Student: A lone tryptophan stands among the strands and loops of this site on mannose-6-phosphate isomerase, a cupin-superfamily protein from Pseudomonas.

The target sequence, possibly a single domain, is: MPGRVHTHDKHVDSRILLGTLTNLQYAVSEVETGAWPLYEAHYHGDRYLKQTTNLLRKTSTRVDLSAGEPARMLAGDSYRIERHTFHEAVPLPGLTTCTLVCMHSPAPGSIKVVGVDGYPDVLSFERSEHPGHLFLRHI

The starting nanobody is: QVQLQESGGGLVQPGGSLRLSCAASGSIFINAIRGWYRQAPGKQREPVAISFSARSTYYAEPVKGRFTISRDNAQNKVYLQMNSLKPEDTAVYYCWLHPIFLGDDSWGQGTQVTVSS

The predicted pose of the binder on its target:
């Protein structure tokens, strides 16, 4: 269960190079009776290094979500996700989408992930990377 | 969990029209992304028409100007009006729904559209 709805501790500027992407932003309410558990990401060492083990830890906080209007982007479009904003980026199944991402302007606060009941309180994850050159050569 | 059921497929001559319907059971948010995919024999499933919102849509290039997606939020339905049908449109057409936040995408069982003399 890595959840799809999450925040960043930096502003995220993105430009769509190929394909299409829909950004969904969420209003999130922290309420005791909320439908969804909230997890926080904890990074060991430099979070941008390969093979760094990172954790999602379930918090005592529960949330409810309300989705805003979908924002569809095409190749050539750019958009920003403000830091600490809950969002989900949705590509279309069966179409290749490639984006260029710049993350900047960090601020205090954890990276949060909306989870689902029934998963462990602690989940480990690692980042995987693909060379951007391979996508361009296969167009 | 949302369940999807397509109807309206069939056999039609070139130049003809069909209207596909997809009924969704269960709870859907008005902003859930939904639409139609198709799969021709021996080919990969591909998007045909996607409704991102009441005013934002995607059409694959081969169907632009001939197909129209619409939605009926009160009845939890999505439609695909297919006009000026060509043999190349022959495929199984699938209804598809992307739930707003957590959950897997939902797919219908498919409805066959055959365009043949």

How do they meet?

Tutor: With each chain numbered sequentially, that tryptophan is the target's W36, which the binder's CDR3 touches. CDR2 lies by target R72, and binder Y37 and W96 meet target P93. Every structure and binding effect here is a computational prediction, with nothing measured. We compare each variant with the best design so far, the reference.

Student: Is it correct to say that S56D, in CDR2, outperforms the starting design?

Tutor: Correct; it is predicted to do far better and becomes the reference. Serine only grazes target R72, whereas aspartate rests against it and forms a salt bridge. Pairing these opposite charges probably drives the gain, though contacts also shift elsewhere, with binder F101 reaching target V114.

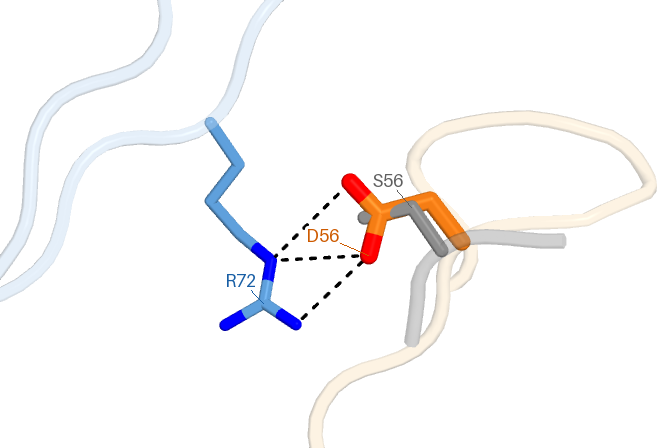
S56D beside target R72, with the old side chain gray, the new one orange and target residues blue. Dashes in these pictures mark polar contacts in a single prediction; the text follows the consensus of the predictions, so the two can differ.

Student: Does L102Y, in CDR3, bind less well than the reference?

Tutor: No, it is predicted to bind better, and it is carried forward. Both side chains touch target W36 and V116, but a broad aromatic ring may fit them more closely. Neighboring binder F101 also gains target V116 and a backbone hydrogen bond with target R4, while losing its packing against target Y26.

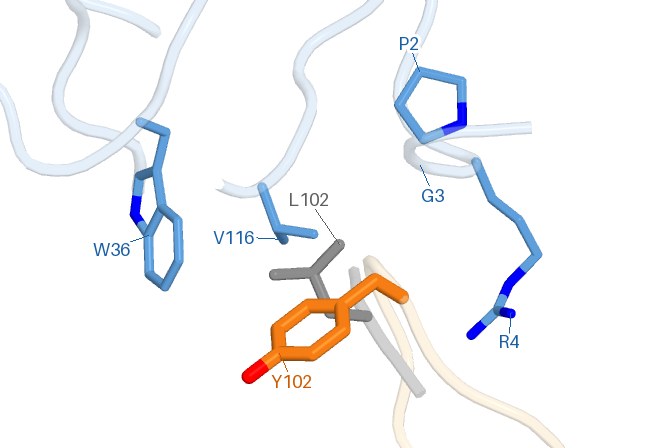
L102Y with target R4, W36 and V116.

Student: Which direction does binding move with Y102I?

Tutor: Downward, in the prediction. Isoleucine keeps target V116 but loses W36, and binder F101 gives up its new contacts with target R4 and V116. A shorter, branched side chain seems less able to span this patch.

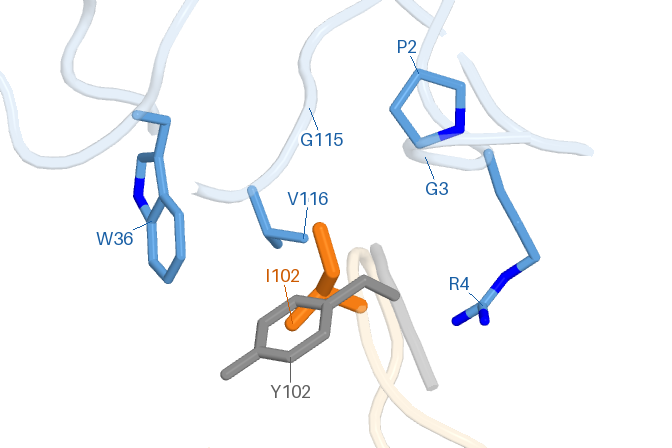
Y102I with target R4, W36 and V116.

Student: Is binding enhanced by F101L, also in CDR3?

Tutor: No, predicted binding is greatly diminished. Phenylalanine sits among target V5, W36, L65, V114 and V116. Leucine keeps W36 and L65 and touches Y26, but loses the valines and the backbone hydrogen bonds to target Y26 and E88. Being nonpolar is apparently not enough for this pocket.

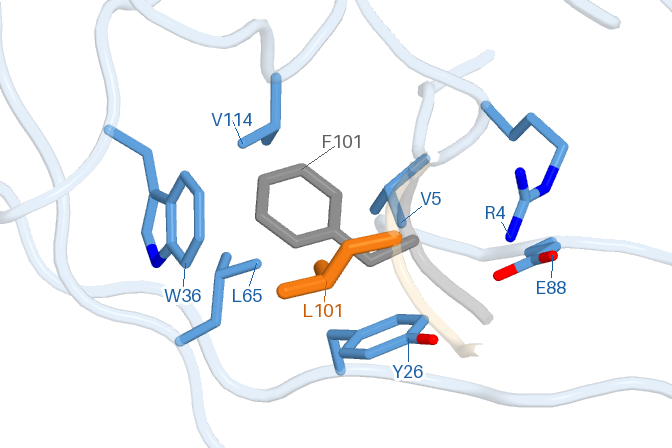
F101L with target V5, Y26, W36, L65 and V114.

Student: Would it be correct to say that F101Q beats the reference?

Tutor: Incorrect; it is predicted to underperform. Glutamine merely brushes target L65, and its polar amide is presumably a poor substitute for a ring in nonpolar surroundings. The contacts do not explain why it suffers less than leucine.

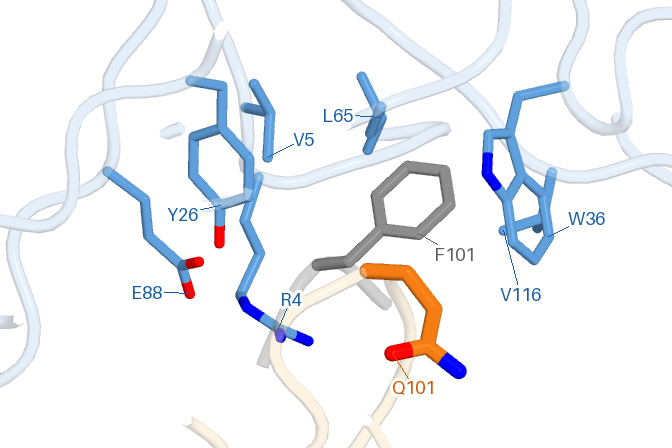
F101Q with target V5, W36, L65 and V116.

Student: Does G103R, further along CDR3, bind less well?

Tutor: Yes, less well, as modelled. Arginine keeps glycine's backbone hydrogen bond to target R4 and adds packing and hydrogen bonds with target M1 and Y119. However, binder F101 loses target V5 and its bond with R4, so the added bulk may unsettle the loop.

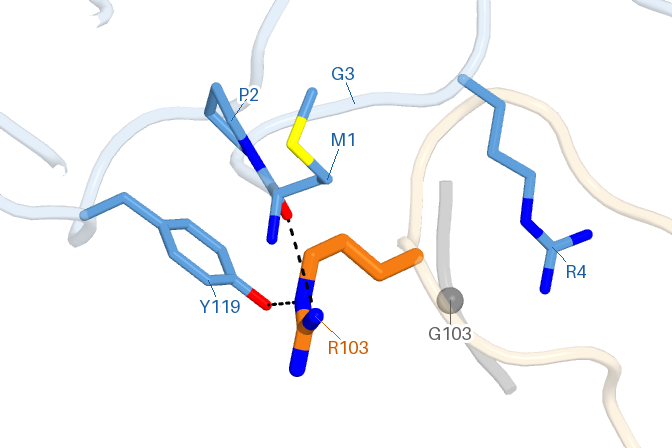
G103R with target M1, R4 and Y119.

Student: Which way does binding move with T57N, in CDR2?

Tutor: Nowhere; the prediction stays flat, and threonine remains. Either residue hydrogen-bonds to target R72 through its backbone, which probably leaves the side chain little influence.

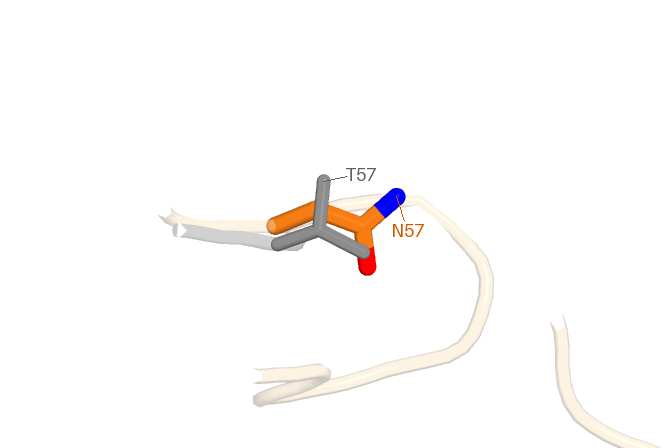
T57N, with no target residue near enough to be drawn.

Student: Does G103Y enhance binding?

Tutor: No, computed binding is diminished. Tyrosine retains the backbone bond to target R4 and leans against M1 and R4, but binder F101 loses hydrogen bonds to target R4 and Y26. As with arginine, binder T57 also loses its bond to target R72. Glycine's small size or flexibility seems more valuable than the extra contacts.

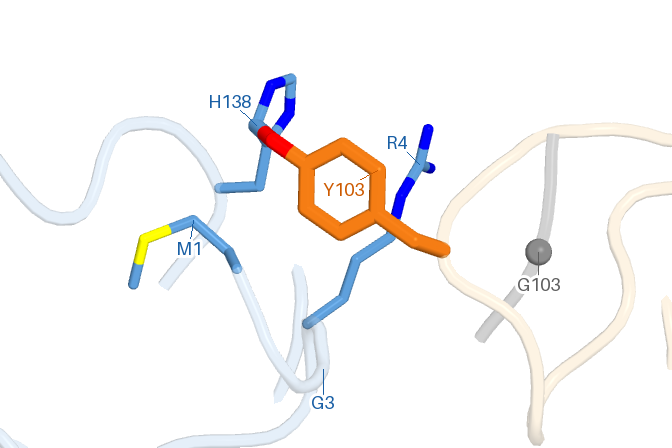
G103Y with target M1, G3 and R4.

Student: Is it correct that F52Y, in CDR2, outperforms the reference?

Tutor: Incorrect; predicted performance is on par, so phenylalanine stays for now. Tyrosine keeps target T22 and R72, loses L92, and finds no hydrogen-bond partner for its hydroxyl. That contact with target L92 appears dispensable.

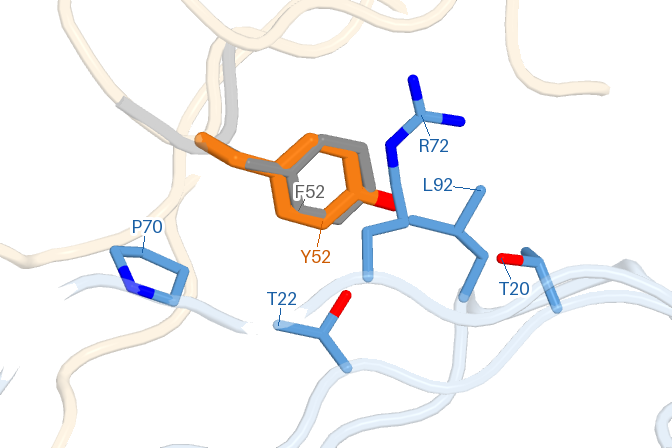
F52Y with target T22, R72 and L92.

Student: Does W96N, in CDR3, bind less well?

Tutor: Yes, far less well by prediction. Tryptophan covers target L92 and P93, while with asparagine the binder cannot be placed reliably at all. Losing a broad nonpolar surface is a plausible cause, but there are no trustworthy new contacts to inspect.

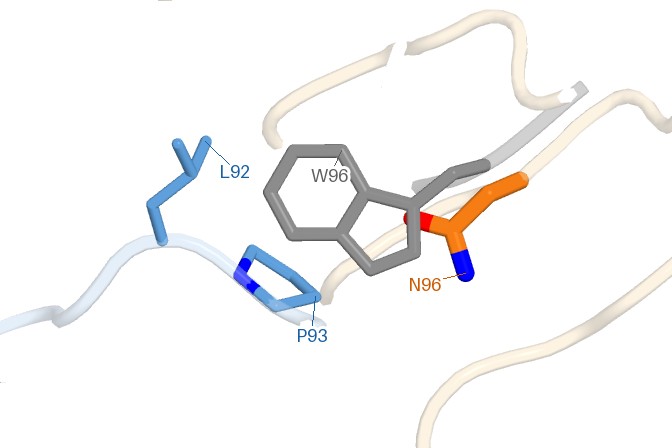
W96N with target L92 and P93.

Student: Where does T57W take binding?

Tutor: Nowhere; modelled binding is level, and the substitution is not kept. Even this large side chain adds no target contact, and the backbone bond to target R72 persists. That supports reading binder position 57 as a backbone contact.

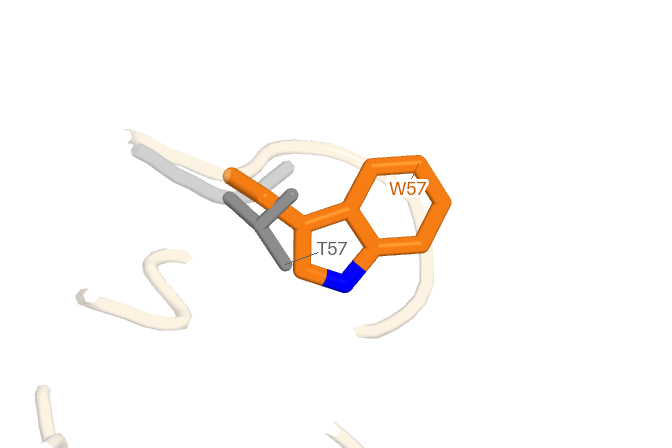
T57W, with no target residue close enough to show.

Student: Is binding enhanced by F101Y?

Tutor: No, it is predicted to be diminished. The ring keeps target V5, W36, L65 and V114, and the residue gains a hydrogen bond to the backbone of target G115. Yet it loses target V116 and its backbone bond to Y26. The pocket may not accommodate a hydroxyl without displacing the ring.

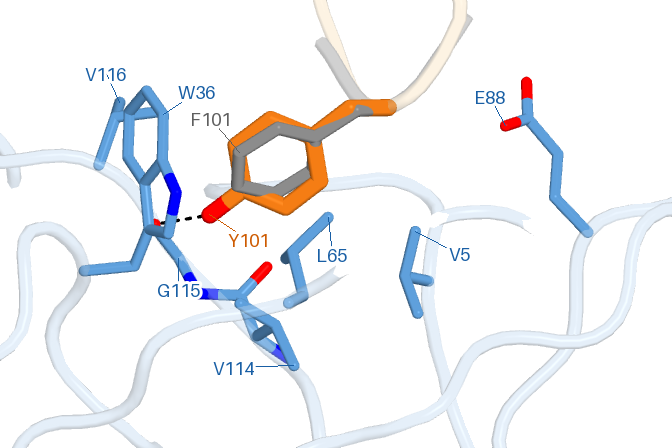
F101Y with target W36, V114, G115 and V116.

Student: Is it correct to say that D56N improves on the reference?

Tutor: Incorrect; it is predicted to underperform by a wide margin. Asparagine touches target P70 and hydrogen-bonds to R72, but the salt bridge is gone. The binder shifts, and its I50 and W96 lose target L92. Since the two side chains are nearly the same size, the negative charge is probably what matters.

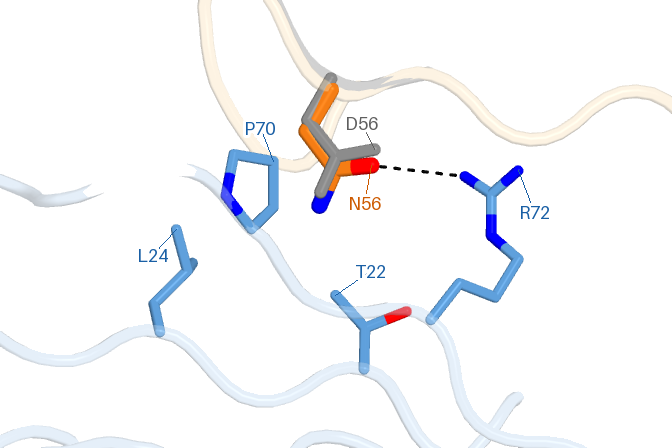
D56N with target P70 and R72, the old binder laid onto the new pose.

Student: Does H98E, in CDR3, bind less well?

Tutor: Yes, the prediction is far poorer. Histidine hydrogen-bonds to target E88 and lies against V90; with glutamate, no dependable arrangement of the complex emerges. Repulsion from target E88 is a reasonable guess. The acidic character that suits binder position 56 would here face another acid.

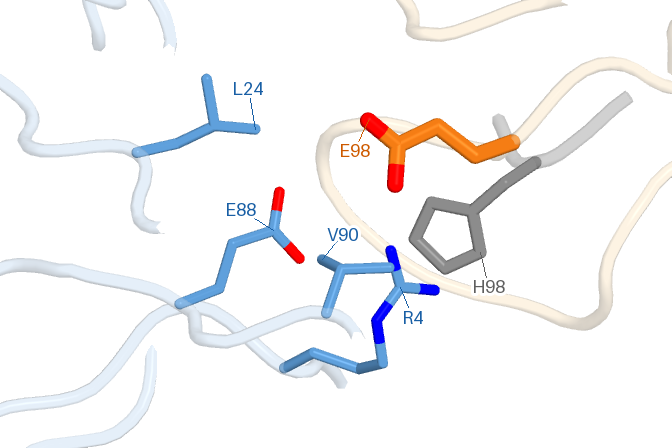
H98E with target E88 and V90.

Student: Which direction does binding go with I100P, in the same loop?

Tutor: Downward, as computed. Proline trades isoleucine's contact with target L24 for a backbone hydrogen bond to target Y26. Binder Y102 also loses target W36, suggesting that proline's constrained backbone reshapes the loop unfavorably.

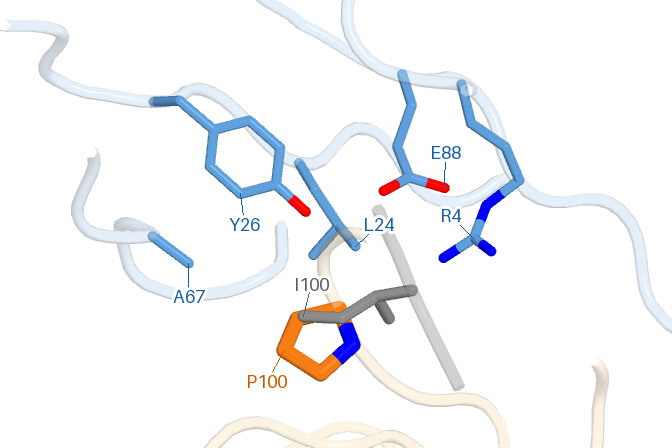
I100P with target L24 and Y26.

Student: Is binding enhanced by F52I?

Tutor: Yes, predicted binding is enhanced, and this becomes the reference. Isoleucine keeps target T22 and R72 and loses L92, just as tyrosine does, so its own contacts do not explain the gain. Elsewhere, binder R55 forms a salt bridge with target E69, binder Y58 reaches target L92, and binder I33 meets target T22. The smaller side chain may let its neighbors settle closer.

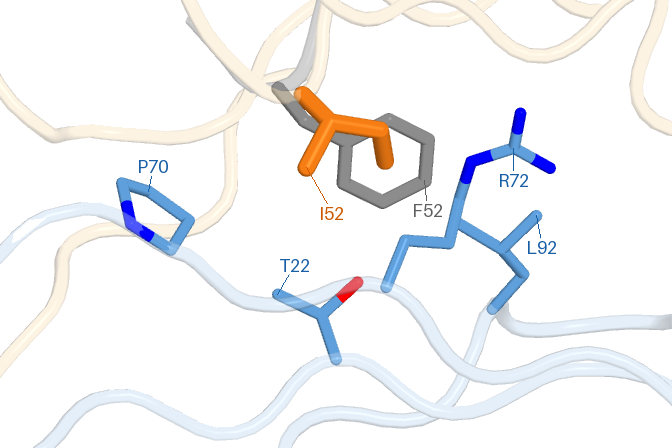
F52I with target T22, R72 and L92.

Student: Is it correct that I30R, in CDR1, outperforms this reference?

Tutor: Incorrect; it is predicted to be on par and is not adopted. Neither side chain makes lasting contact with the target. Binder N31 gains a hydrogen bond to the backbone of target A67, with no evident benefit.

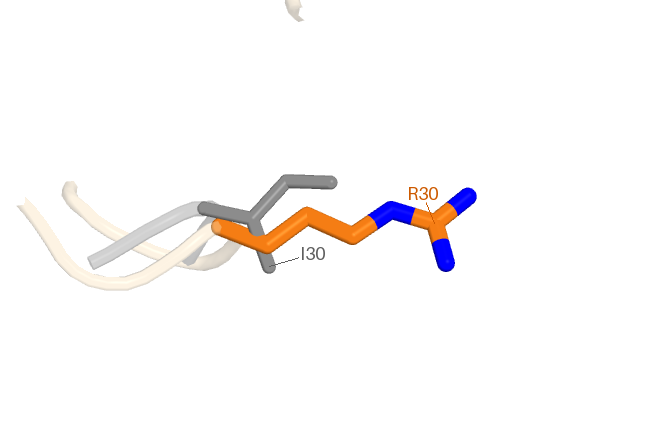
I30R, with no target residue within drawing range.

Student: Does P99K, in CDR3, bind less well?

Tutor: Yes, it is expected to bind far less well. Proline only skims target R4, and lysine only skims target E88. Yet binder N31, I33 and R55 lose their contacts with target A67, T22 and E69, respectively. Proline may hold CDR3 in a shape that seats the other loops, even though it hardly meets the target itself.

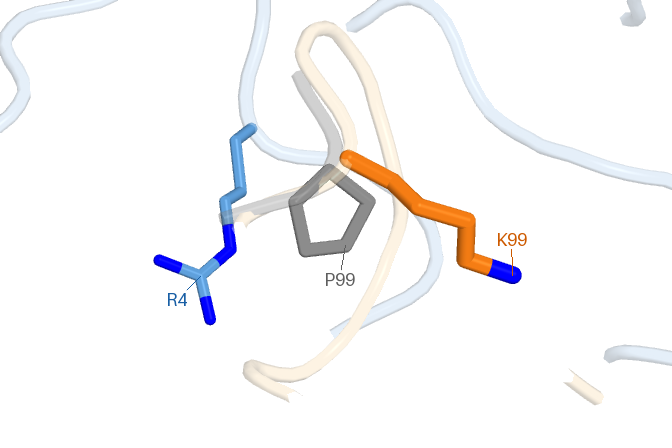
P99K with target R4.

Student: Which design comes out best overall?

Tutor: The one carrying S56D/L102Y/F52I. It is predicted to bind far better than the start, with a confidently modelled interface.

Its sequence is: QVQLQESGGGLVQPGGSLRLSCAASGSIFINAIRGWYRQAPGKQREPVAISISARDTYYAEPVKGRFTISRDNAQNKVYLQMNSLKPEDTAVYYCWLHPIFYGDDSWGQGTQVTVSS

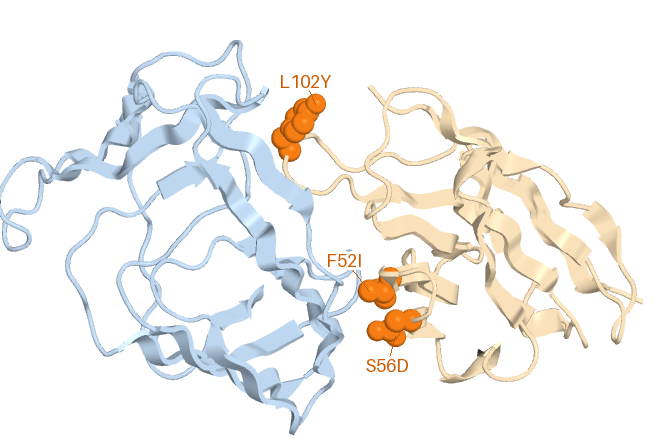
The final complex, with the target pale blue, the binder pale orange and the side chains that differ from the start as orange spheres.

Student: So what does this target want from a binder?

Tutor: The predictions favor a negative charge at binder position 56, facing target R72, and aromatic side chains in CDR3. Phenylalanine at 101 suits the pocket of target V5, W36, L65, V114 and V116. Tyrosine at 102 suits target W36 and V116, and tryptophan at 96 covers target L92 and P93. Histidine at 98 provides a hydrogen-bond partner for target E88.

Around those anchors, they favor isoleucine at binder positions 52 and 100, proline at 99 and glycine at 103. Binder positions 30 and 57 tolerate the substitutions tried, without gain. They argue against neutralizing binder D56, placing an acid beside target E88, shrinking the CDR3 aromatics or adding a hydroxyl to binder F101. They also disfavor removing the binder's proline at 99, introducing one at 100, or putting bulk at 103, even when that bulk makes new contacts.